# Mutating a minibinder against a Flavobacteriales T9SS protein

The target is a T9SS C-terminal target domain-containing protein from Flavobacteriales.

Target sequence: MKKICFFLLAQISIFTWAQKVDTLSLATEKIRSINLPDTLREISALEFDDRSTETQPLFWGLNDSQNKNEIYLFDGNNGKIVQTLILEGADNFDWEEITQDENFLYIGDFGNNLGSRQNLSIFMIEKKDIDPKKEIQKISYTTLSFYYPEQTSYQIKNRANNFDLEAFFAYNGKLHLFTKEWESLQTTHYTIDPKITTKQAAKKIETFPINYLVTAAFISEHQETAGVYLLGYTKEGIAFLNWFTIPENSEKFFSADRIISLPLGFVVDWGQLEGVSVNPQRKEICVSGEEINYKGLSAKQQMHCFPAEIVIK

Starting binder: SEFSERFMRKLRELKRQFPGDERVRKMVEKFEKAFEESSTEEERERVAFLFNGWEQYVRFRDRQRRRRRRR

This is the structural model for those sequences.
Amino acid sequence: MKKICFFLLAQISIFTWAQKVDTLSLATEKIRSINLPDTLREISALEFDDRSTETQPLFWGLNDSQNKNEIYLFDGNNGKIVQTLILEGADNFDWEEITQDENFLYIGDFGNNLGSRQNLSIFMIEKKDIDPKKEIQKISYTTLSFYYPEQTSYQIKNRANNFDLEAFFAYNGKLHLFTKEWESLQTTHYTIDPKITTKQAAKKIETFPINYLVTAAFISEHQETAGVYLLGYTKEGIAFLNWFTIPENSEKFFSADRIISLPLGFVVDWGQLEGVSVNPQRKEICVSGEEINYKGLSAKQQMHCFPAEIVIK
Amino acid sequence: SEFSERFMRKLRELKRQFPGDERVRKMVEKFEKAFEESSTEEERERVAFLFNGWEQYVRFRDRQRRRRRRR
């Protein structure tokens, strides 16, 4: 008998394409951790340095507000400081991040927990002026100034505003900022042009419902580590890493073809994570955590590295 | 107090649900100590708030491990 083959019609659904964020997990056996010296107790930034070799990775680190006006190059195997740059005449008002392009190191003095700053700035150091033979070097810099046109009030709202900033990177001739939004728990992507020497309006590009406080960002264009990396933690102290594919002809990173969320864990196990960088030579993601000590819930300042392949699938 | 009793019960329950997990045991002990050393209700509430976040992570990690063990 015939029959059944003609009675099933698939319903045609209208596709609403929405971005899917895939959540992965990190096996703790794959994490390599090193202690950082007391000099970096409040480490707020991490940046892989071009002088690195596969056997001696080197990273720039810095401390946040009211620390010295210094950045430190350290050995990624053991935390030893190998060079200190002193930014001659600068104040560390609230340094939060370091990034680079081919010719410059950039240091973000733009922490804004109070939401009242009108002096947001970025220091630019010419890489050619860095002398690798000096363990301690005073170095000159230039300063970029910027503001958010969307910020209409500068009344103090300590950790209750959306214009705090701890994350940026250089990419394709621009600096890309990712806000630490205490109130909305989104992140807003802004750009500034480092060739503009007058105070400039940061250009709003896009927002993303990141659902944590963004504390660091990094971009890698190397094939086996390629992507945009965002790092931060929830108010409850759970750290996350997000990875985004890089779009081919767009600066809208949040429209990425693929987005990964990687819960890292509790900040007491990791430190207060505020730095992220990629080591393309070892194909590792490295995050740095500053010291935490609250009633015996403690972590030392450390750098933690794990294989980039965990997130790049 | 009622709040303190509920918190201590949550600590014991988490240890019970993850027997032999040394990291869970050690962290529960740290939270218990931090709670007992707190001298204000605000401090106790902060310890409990941090514990709730850490508990959510522990349960997330357990769910991910179970998914990887399926046949």
């Amino acid at each position: 008998m015939k029959k059944i083959c003609f009675f099933l019609l698939a319903q045609i659904s209208i596709f609403t394409w929405a971005q899917k964020v895939d959540t992965l997990s990190l096996a703790t056996e794959k994490i390599r951790s090193i202690n950082l010296p007391d000099t970096l107790r409040e480490i707020s930034a991490l940046e892989f340095d071009d002088r690195s070799t596969e056997t001696q990775p080197l990273f720039w680190g810095l401390n946040d507000s009211q620390n010295k006006n210094e950045i430190y190059l350290f050995d990624g195997n053991n935390g030893k400081i190998v060079q200190t740059l002193i930014l001659e005449g600068a104040d560390n008002f609230d340094w939060e991040e370091i990034t680079q392009d081919e010719n410059f190191l950039y240091i973000g003095d733009f922490g804004n927990n109070l939401g009242s700053r009108q002096n947001l700035s970025i220091f630019m150091i010419e890489k050619k002026d860095i002398d690798p033979k000096k363990e301690i070097q005073k170095i000159s810099y230039t300063t970029l100034s910027f503001y958010y046109p969307e910020q209409t009030s500068y009344q103090i709202k300590n950790r209750a505003n959306n214009f705090d900033l701890e994350a940026f990177f250089a990419y394709n001739g621009k600096l890309h900022l990712f806000t630490k939004e205490w109130e909305s728990l989104q992140t807003t992507h802004y750009t500034i042009d480092p060739k503009i020497t007058t105070k400039q309006a940061a250009k709003k590009i896009e927002t993303f419902p990141i659902n944590y406080l963004v504390t660091a960002a990094f971009i890698s264009e190397h094939q086996e580590t390629a992507g945009v990396y965002l790092l931060g933690y929830t108010k409850e102290g759970i750290a996350f890493l997000n990875w985004f594919t890089i779009p081919e002809n767009s600066e809208k990173f949040f429209s990425a073809d693929r987005i990964i969320s990687l819960p890292l864990g509790f900040v007491v196990d990791w430190g207060q994570l505020e730095g992220v960088s990629v080591n393309p030579q070892r194909k590792e993601i490295c995050v740095s955590g500053e010291e935490i000590n609250y009633k015996g819930l403690s972590a030392k300042q450390q750098m933690h590295c794990f294989p980039a392949e965990i997130v790049i699938k | 107090s009622e709040f303190s009793e509920r918190f201590m019960r949550k600590l014991r329950e988490l240890k019970r649900q993850f027997p032999g997990d040394e990291r869970v045991r050690k962290m529960v002990e740290k939270f218990e100590k931090a709670f007992e050393e707190s001298s204000t209700e605000e401090e106790r509430e902060r310890v409990a708030f941090l514990f709730n976040g850490w508990e959510q992570y522990v349960r997330f990690r357990d769910r991910q491990r179970r998914r990887r063990r399926r046949r």

All structures and binding outcomes here are computed predictions, not laboratory measurements.

## 1. R46H/Y57F

The binder's Arg46 rests on target Tyr294, while its Tyr57 covers Ile238, Pro263, Leu264 and Gly265 and hydrogen-bonds to Leu264's backbone. Is R46H/Y57F bad news?

No, predicted binding rises, and this variant becomes the baseline. Both replacements keep their packing partners. The hydrogen bond disappears, suggesting that the ring matters more than the hydroxyl on this largely nonpolar patch, though either mutation could explain the gain.

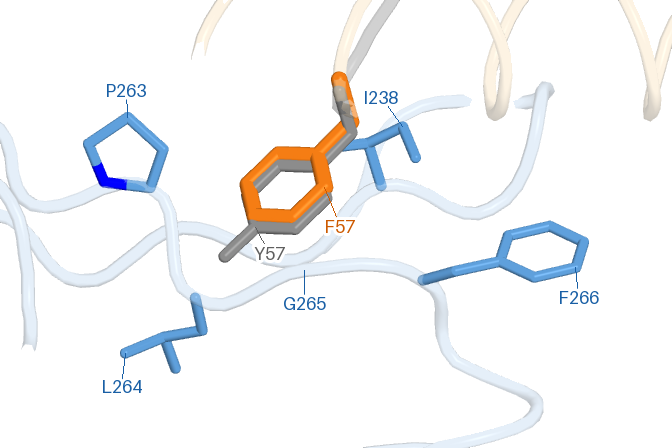
Y57F beside target Ile238 and Pro263 through Phe266, with the old side chain gray, the new one orange and target residues blue. In every panel, a dashed line is a polar contact in that particular model; only those that persist from model to model count as bonds in the text.

## 2. A34I/R68Q

Binder Ala34 touches target Lys295, and Arg68 hydrogen-bonds to target Ser25. What would you expect from A34I/R68Q?

Expect roughly unchanged binding, so the baseline stays. Ile34 adds target Leu297, but Gln68 only grazes Ser25 and binder Glu43 stops packing against Lys295. Gains and losses may cancel.

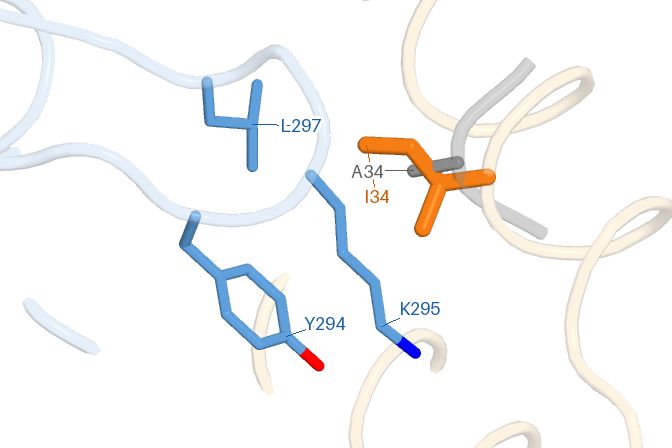
A34I near target Tyr294, Lys295 and Leu297.

## 3. M27F/F49H

Binder Met27 lies against target Phe266 and Val268, and Phe49 against target Lys235 and Glu236. Does M27F/F49H make the binder stick better?

No, predicted binding worsens. Phe27 additionally reaches target Asp269, while His49 keeps only Glu236. A greasy ring beside a carboxylate may be a poor trade for the Lys235 contact.

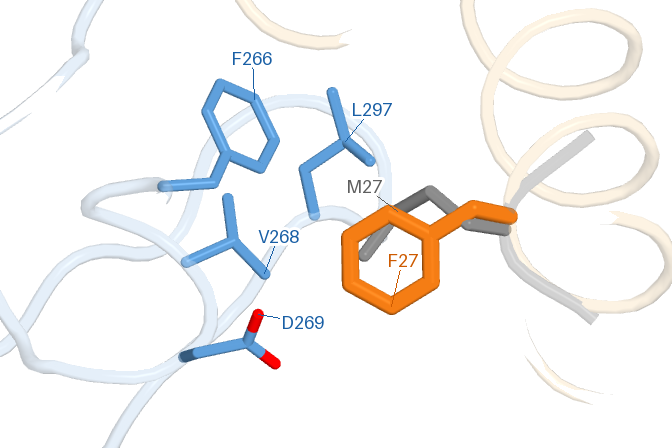
M27F with target Phe266, Val268 and Asp269.

## 4. E43G/F49A

Binder Glu43 forms a salt bridge with target Lys295. Would E43G/F49A, which also removes Phe49's ring from target Lys235 and Glu236, compromise the hold?

Yes, the modelled hold weakens. Both small replacements scarcely reach the target. Binder Ser38 gains a hydrogen bond to Lys295, but binder Arg23, Met27 and Phe57 lose contacts with Asp269, Phe266 and Ile238, respectively. Glycine may also loosen the helix.

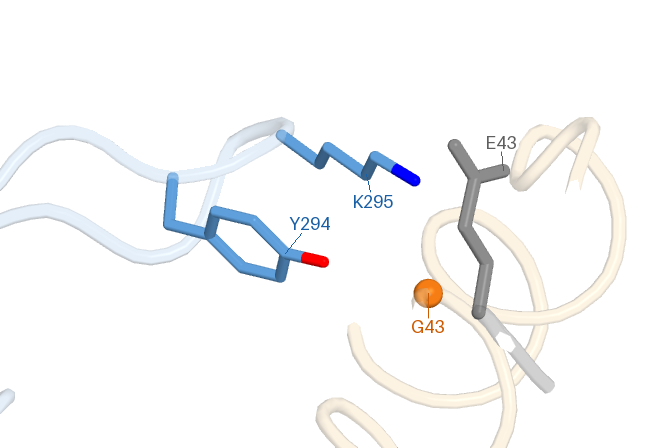
E43G beside target Tyr294 and Lys295.

## 5. F49D/F57L/Q64H

Binder Phe49 meets target Lys235 and Glu236, Phe57 covers the target's Pro263 patch, and Gln64 touches target Ser25. Would F49D/F57L/Q64H bind less well than the baseline?

Yes, less well in the prediction. His64 keeps Ser25, but Asp49 hardly reaches Glu236, a like charge. Leu57 shifts to Gly265 and Phe266, perhaps too small to span the original patch. Binder Arg68 also loses its hydrogen bond.

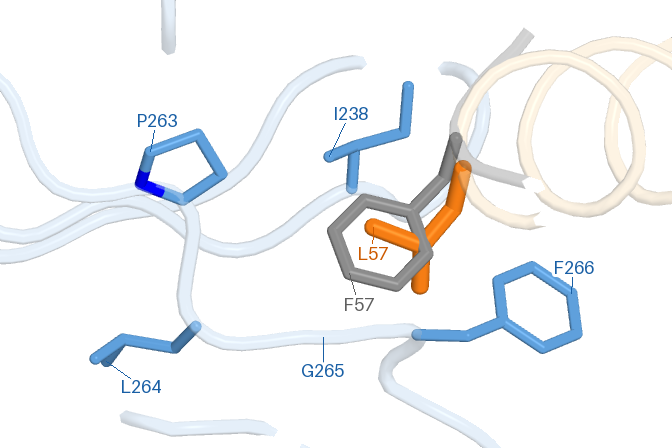
F57L against target Ile238 and Pro263 through Phe266.

## 6. A34V/F49Y

Binder Ala34 sits against target Lys295, and Phe49 against target Lys235 and Glu236. Is A34V/F49Y bad news for binding?

Yes, predicted binding suffers. Tyr49 keeps both partners, and Val34 touches everything from target Tyr294 to Leu297. However, binder Glu43 and Leu50 lose packing on that stretch, and Arg23 loses its salt bridge. Branched valine may displace its neighbours.

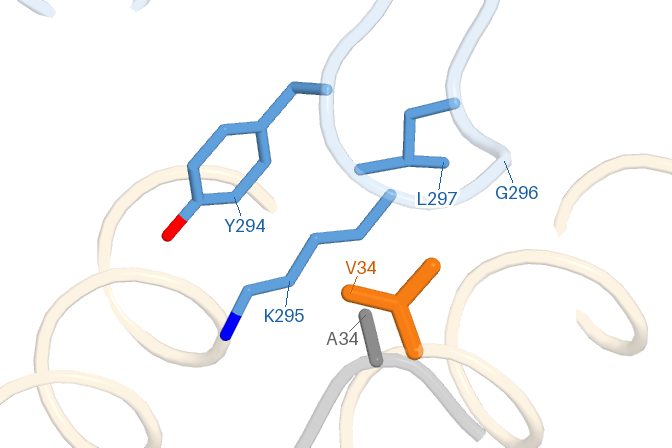
A34V alongside target Tyr294 through Leu297.

## 7. V47R/L50N

Binder Val47 brushes target Tyr294 and Lys295, while Leu50 nestles against target Glu236 and Tyr294. What should we expect from V47R/L50N?

Expect much weaker binding, with no reliable placement on the target. Asparagine probably cannot replace leucine's nonpolar packing, and arginine may be repelled by Lys295.

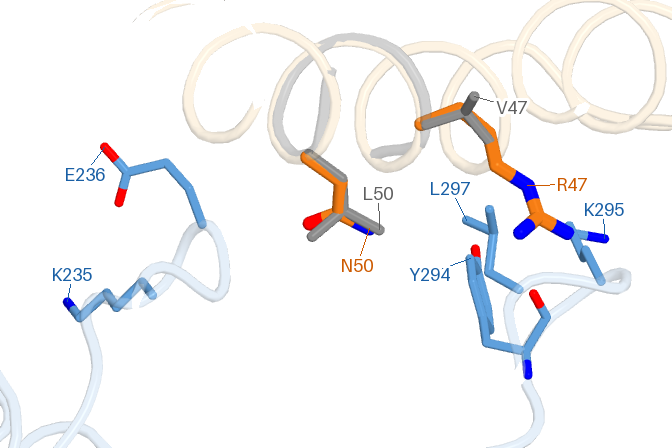
V47R/L50N overlaid on the baseline's pose, near target Glu236, Tyr294 and Lys295.

## 8. E43S/F57M/Q64Y

Binder Glu43 pairs with target Lys295, Phe57 spans target Ile238 and Pro263 through Gly265, and Gln64 meets target Ser25. Does E43S/F57M/Q64Y improve the grip?

No, the computed grip is worse. Tyr64 adds target Leu24, and binder Arg61 hydrogen-bonds to Leu264's backbone. But the salt bridge and Arg68's hydrogen bond go, and Met57 retains only Pro263 and Gly265. Those losses likely outweigh the additions.

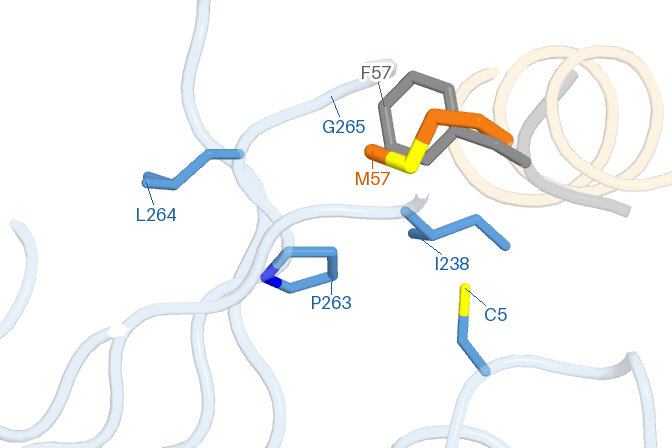
F57M with target Ile238, Pro263, Leu264 and Gly265.

## 9. M27P/F31N

Binder Met27 and Phe31 share target Phe266 and also touch Val268 and Leu297, respectively. Would M27P/F31N compromise the hold?

Yes, severely: the prediction finds no convincing bound arrangement. Proline probably disrupts the helix, while asparagine puts a polar group against hydrophobic side chains.

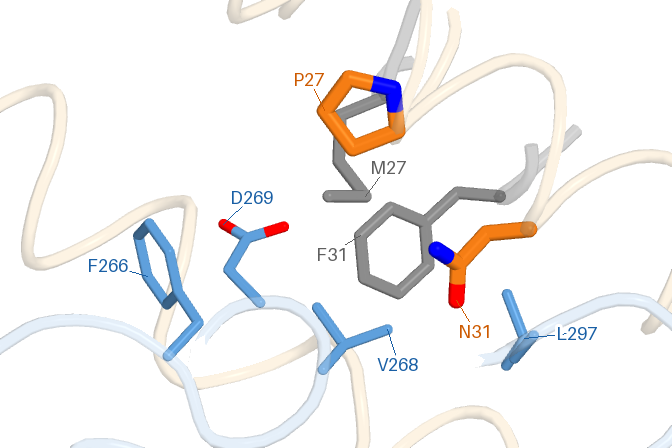
M27P/F31N near target Phe266, Val268 and Leu297.

## 10. K30R/A34E/F57E

Binder Lys30 skims target Gly296 and Leu297, Ala34 touches target Lys295, and Phe57 lies over the target's Pro263 patch. Would K30R/A34E/F57E bind less well?

Yes, predicted binding is far poorer, and the binder's position becomes uncertain. Burying glutamate's charge against Ile238 and Pro263 is a plausible cause, though three mutations arrive together.

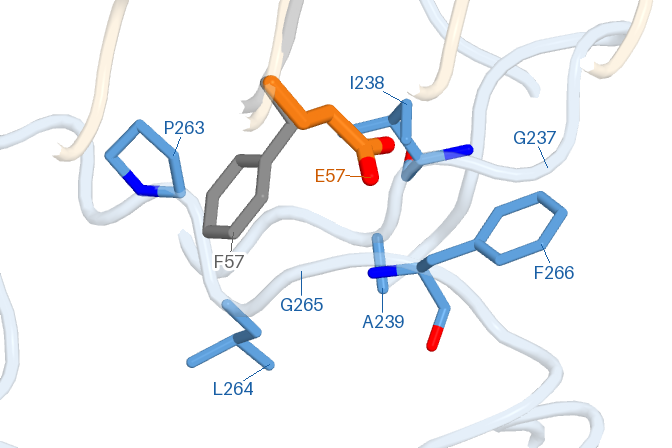
F57E overlaid on the baseline's pose, beside target Ile238 and Pro263 through Phe266.

## 11. L50G/W54L

Binder Leu50 contacts target Glu236 and Tyr294, and Trp54 leans on target Phe266. Does L50G/W54L spell trouble?

Yes, predicted binding falls sharply, leaving no trustworthy complex. Shrinking two side chains one helical turn apart probably hollows out the interface's centre.

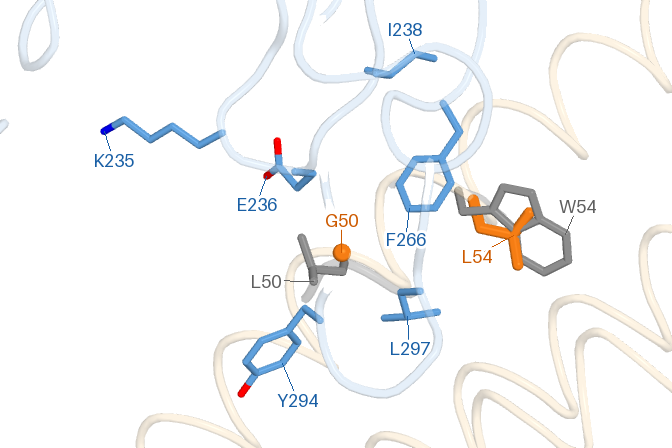
L50G/W54L with target Glu236, Phe266 and Tyr294.

## 12. K30R/F49S/W54Y

Binder Lys30 barely reaches target Gly296 and Leu297, Phe49 lies along target Lys235 and Glu236, and Trp54 meets target Phe266. What would you expect from K30R/F49S/W54Y?

Expect stronger binding, making this the new baseline. Arg30 hydrogen-bonds to target Ser298's backbone, and Tyr54 stays on Phe266. The new bond may help, since the gain comes despite Ser49 making little contact, binder Leu50 leaving Tyr294 and binder Arg23 losing its salt bridge. Phe49 therefore looks dispensable, at least in this combination.

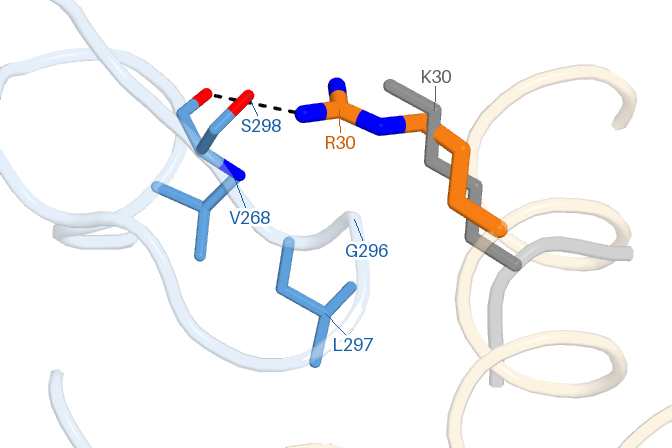
K30R near target Gly296, Leu297 and Ser298.

## 13. F31L/F60W

Binder Phe31 touches target Phe266 and Leu297, and Phe60 touches target Thr23, Ser25 and Pro263. Does F31L/F60W make the binder stick better?

Yes, predicted binding improves greatly, and both mutations join the baseline. Leu31 keeps only Leu297, while Trp60 retains its partners and adds target Phe15. Binder Phe57 also reaches Phe15, and Gln56 picks up target Ile14. The larger ring plausibly draws this hydrophobic loop into the interface, although F60W is never tried alone.

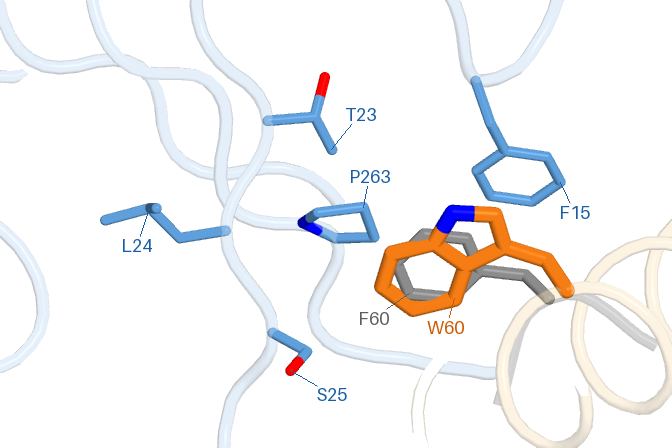
F60W among target Phe15, Thr23, Ser25 and Pro263.

## 14. R30Y/S38G/R68K

Binder Arg30 hydrogen-bonds to target Ser298's backbone, Ser38 rests on target Lys295, and Arg68 hydrogen-bonds to target Ser25. Would R30Y/S38G/R68K compromise the hold?

Yes, the modelled hold is much weaker. Lys68 preserves its bond, but Tyr30 trades the backbone bond for packing on Leu297. Gly38 scarcely meets Lys295, and binder Gln56 loses Ile14. The changes at 30 and 38 seem the likelier causes.

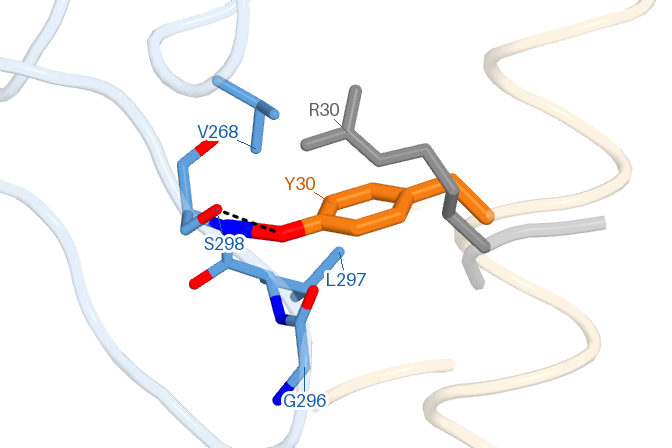
R30Y beside target Gly296, Leu297 and Ser298.

## What the target asks of a binder

The best design is variant 13, carrying K30R/F31L/R46H/F49S/W54Y/Y57F/F60W. It is predicted to bind far better than the start, with a confidently modelled interface.

Final binder: SEFSERFMRKLRELKRQFPGDERVRKMVERLEKAFEESSTEEEREHVASLFNGYEQFVRWRDRQRRRRRRR

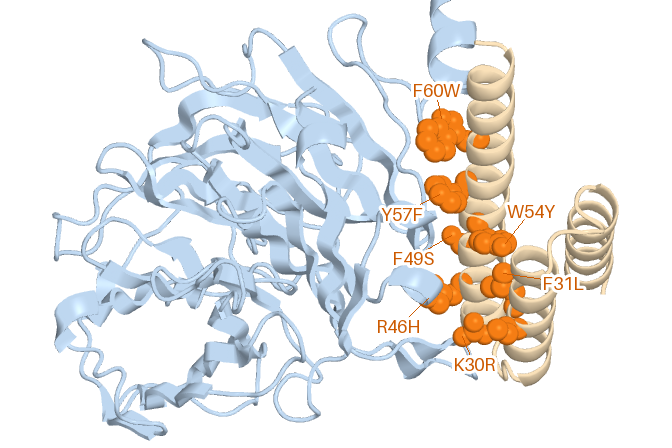
The final complex, with the target pale blue, the binder pale orange and mutated side chains as orange spheres.

The predictions favor a hydrophobic centre, with binder Met27, Leu50 and an aromatic ring at 54 around target Phe266, and a nonpolar residue at 31 against Leu297. Next to it, they favor binder Phe57 and Trp60 covering target Pro263 and Phe15.

At the edges, the favored design has binder Arg30 bonding to Ser298's backbone, Glu43 and Ser38 against Lys295, and His46 on Tyr294. Binder position 49 can be small, and extra bulk at 34 shows no benefit.

Since mutations always come in groups, individual effects remain inferences. Still, the predictions argue against polar or charged residues at binder positions 31, 50 and 57, giving up the ring at 57, and putting proline or glycine into the contacting helices.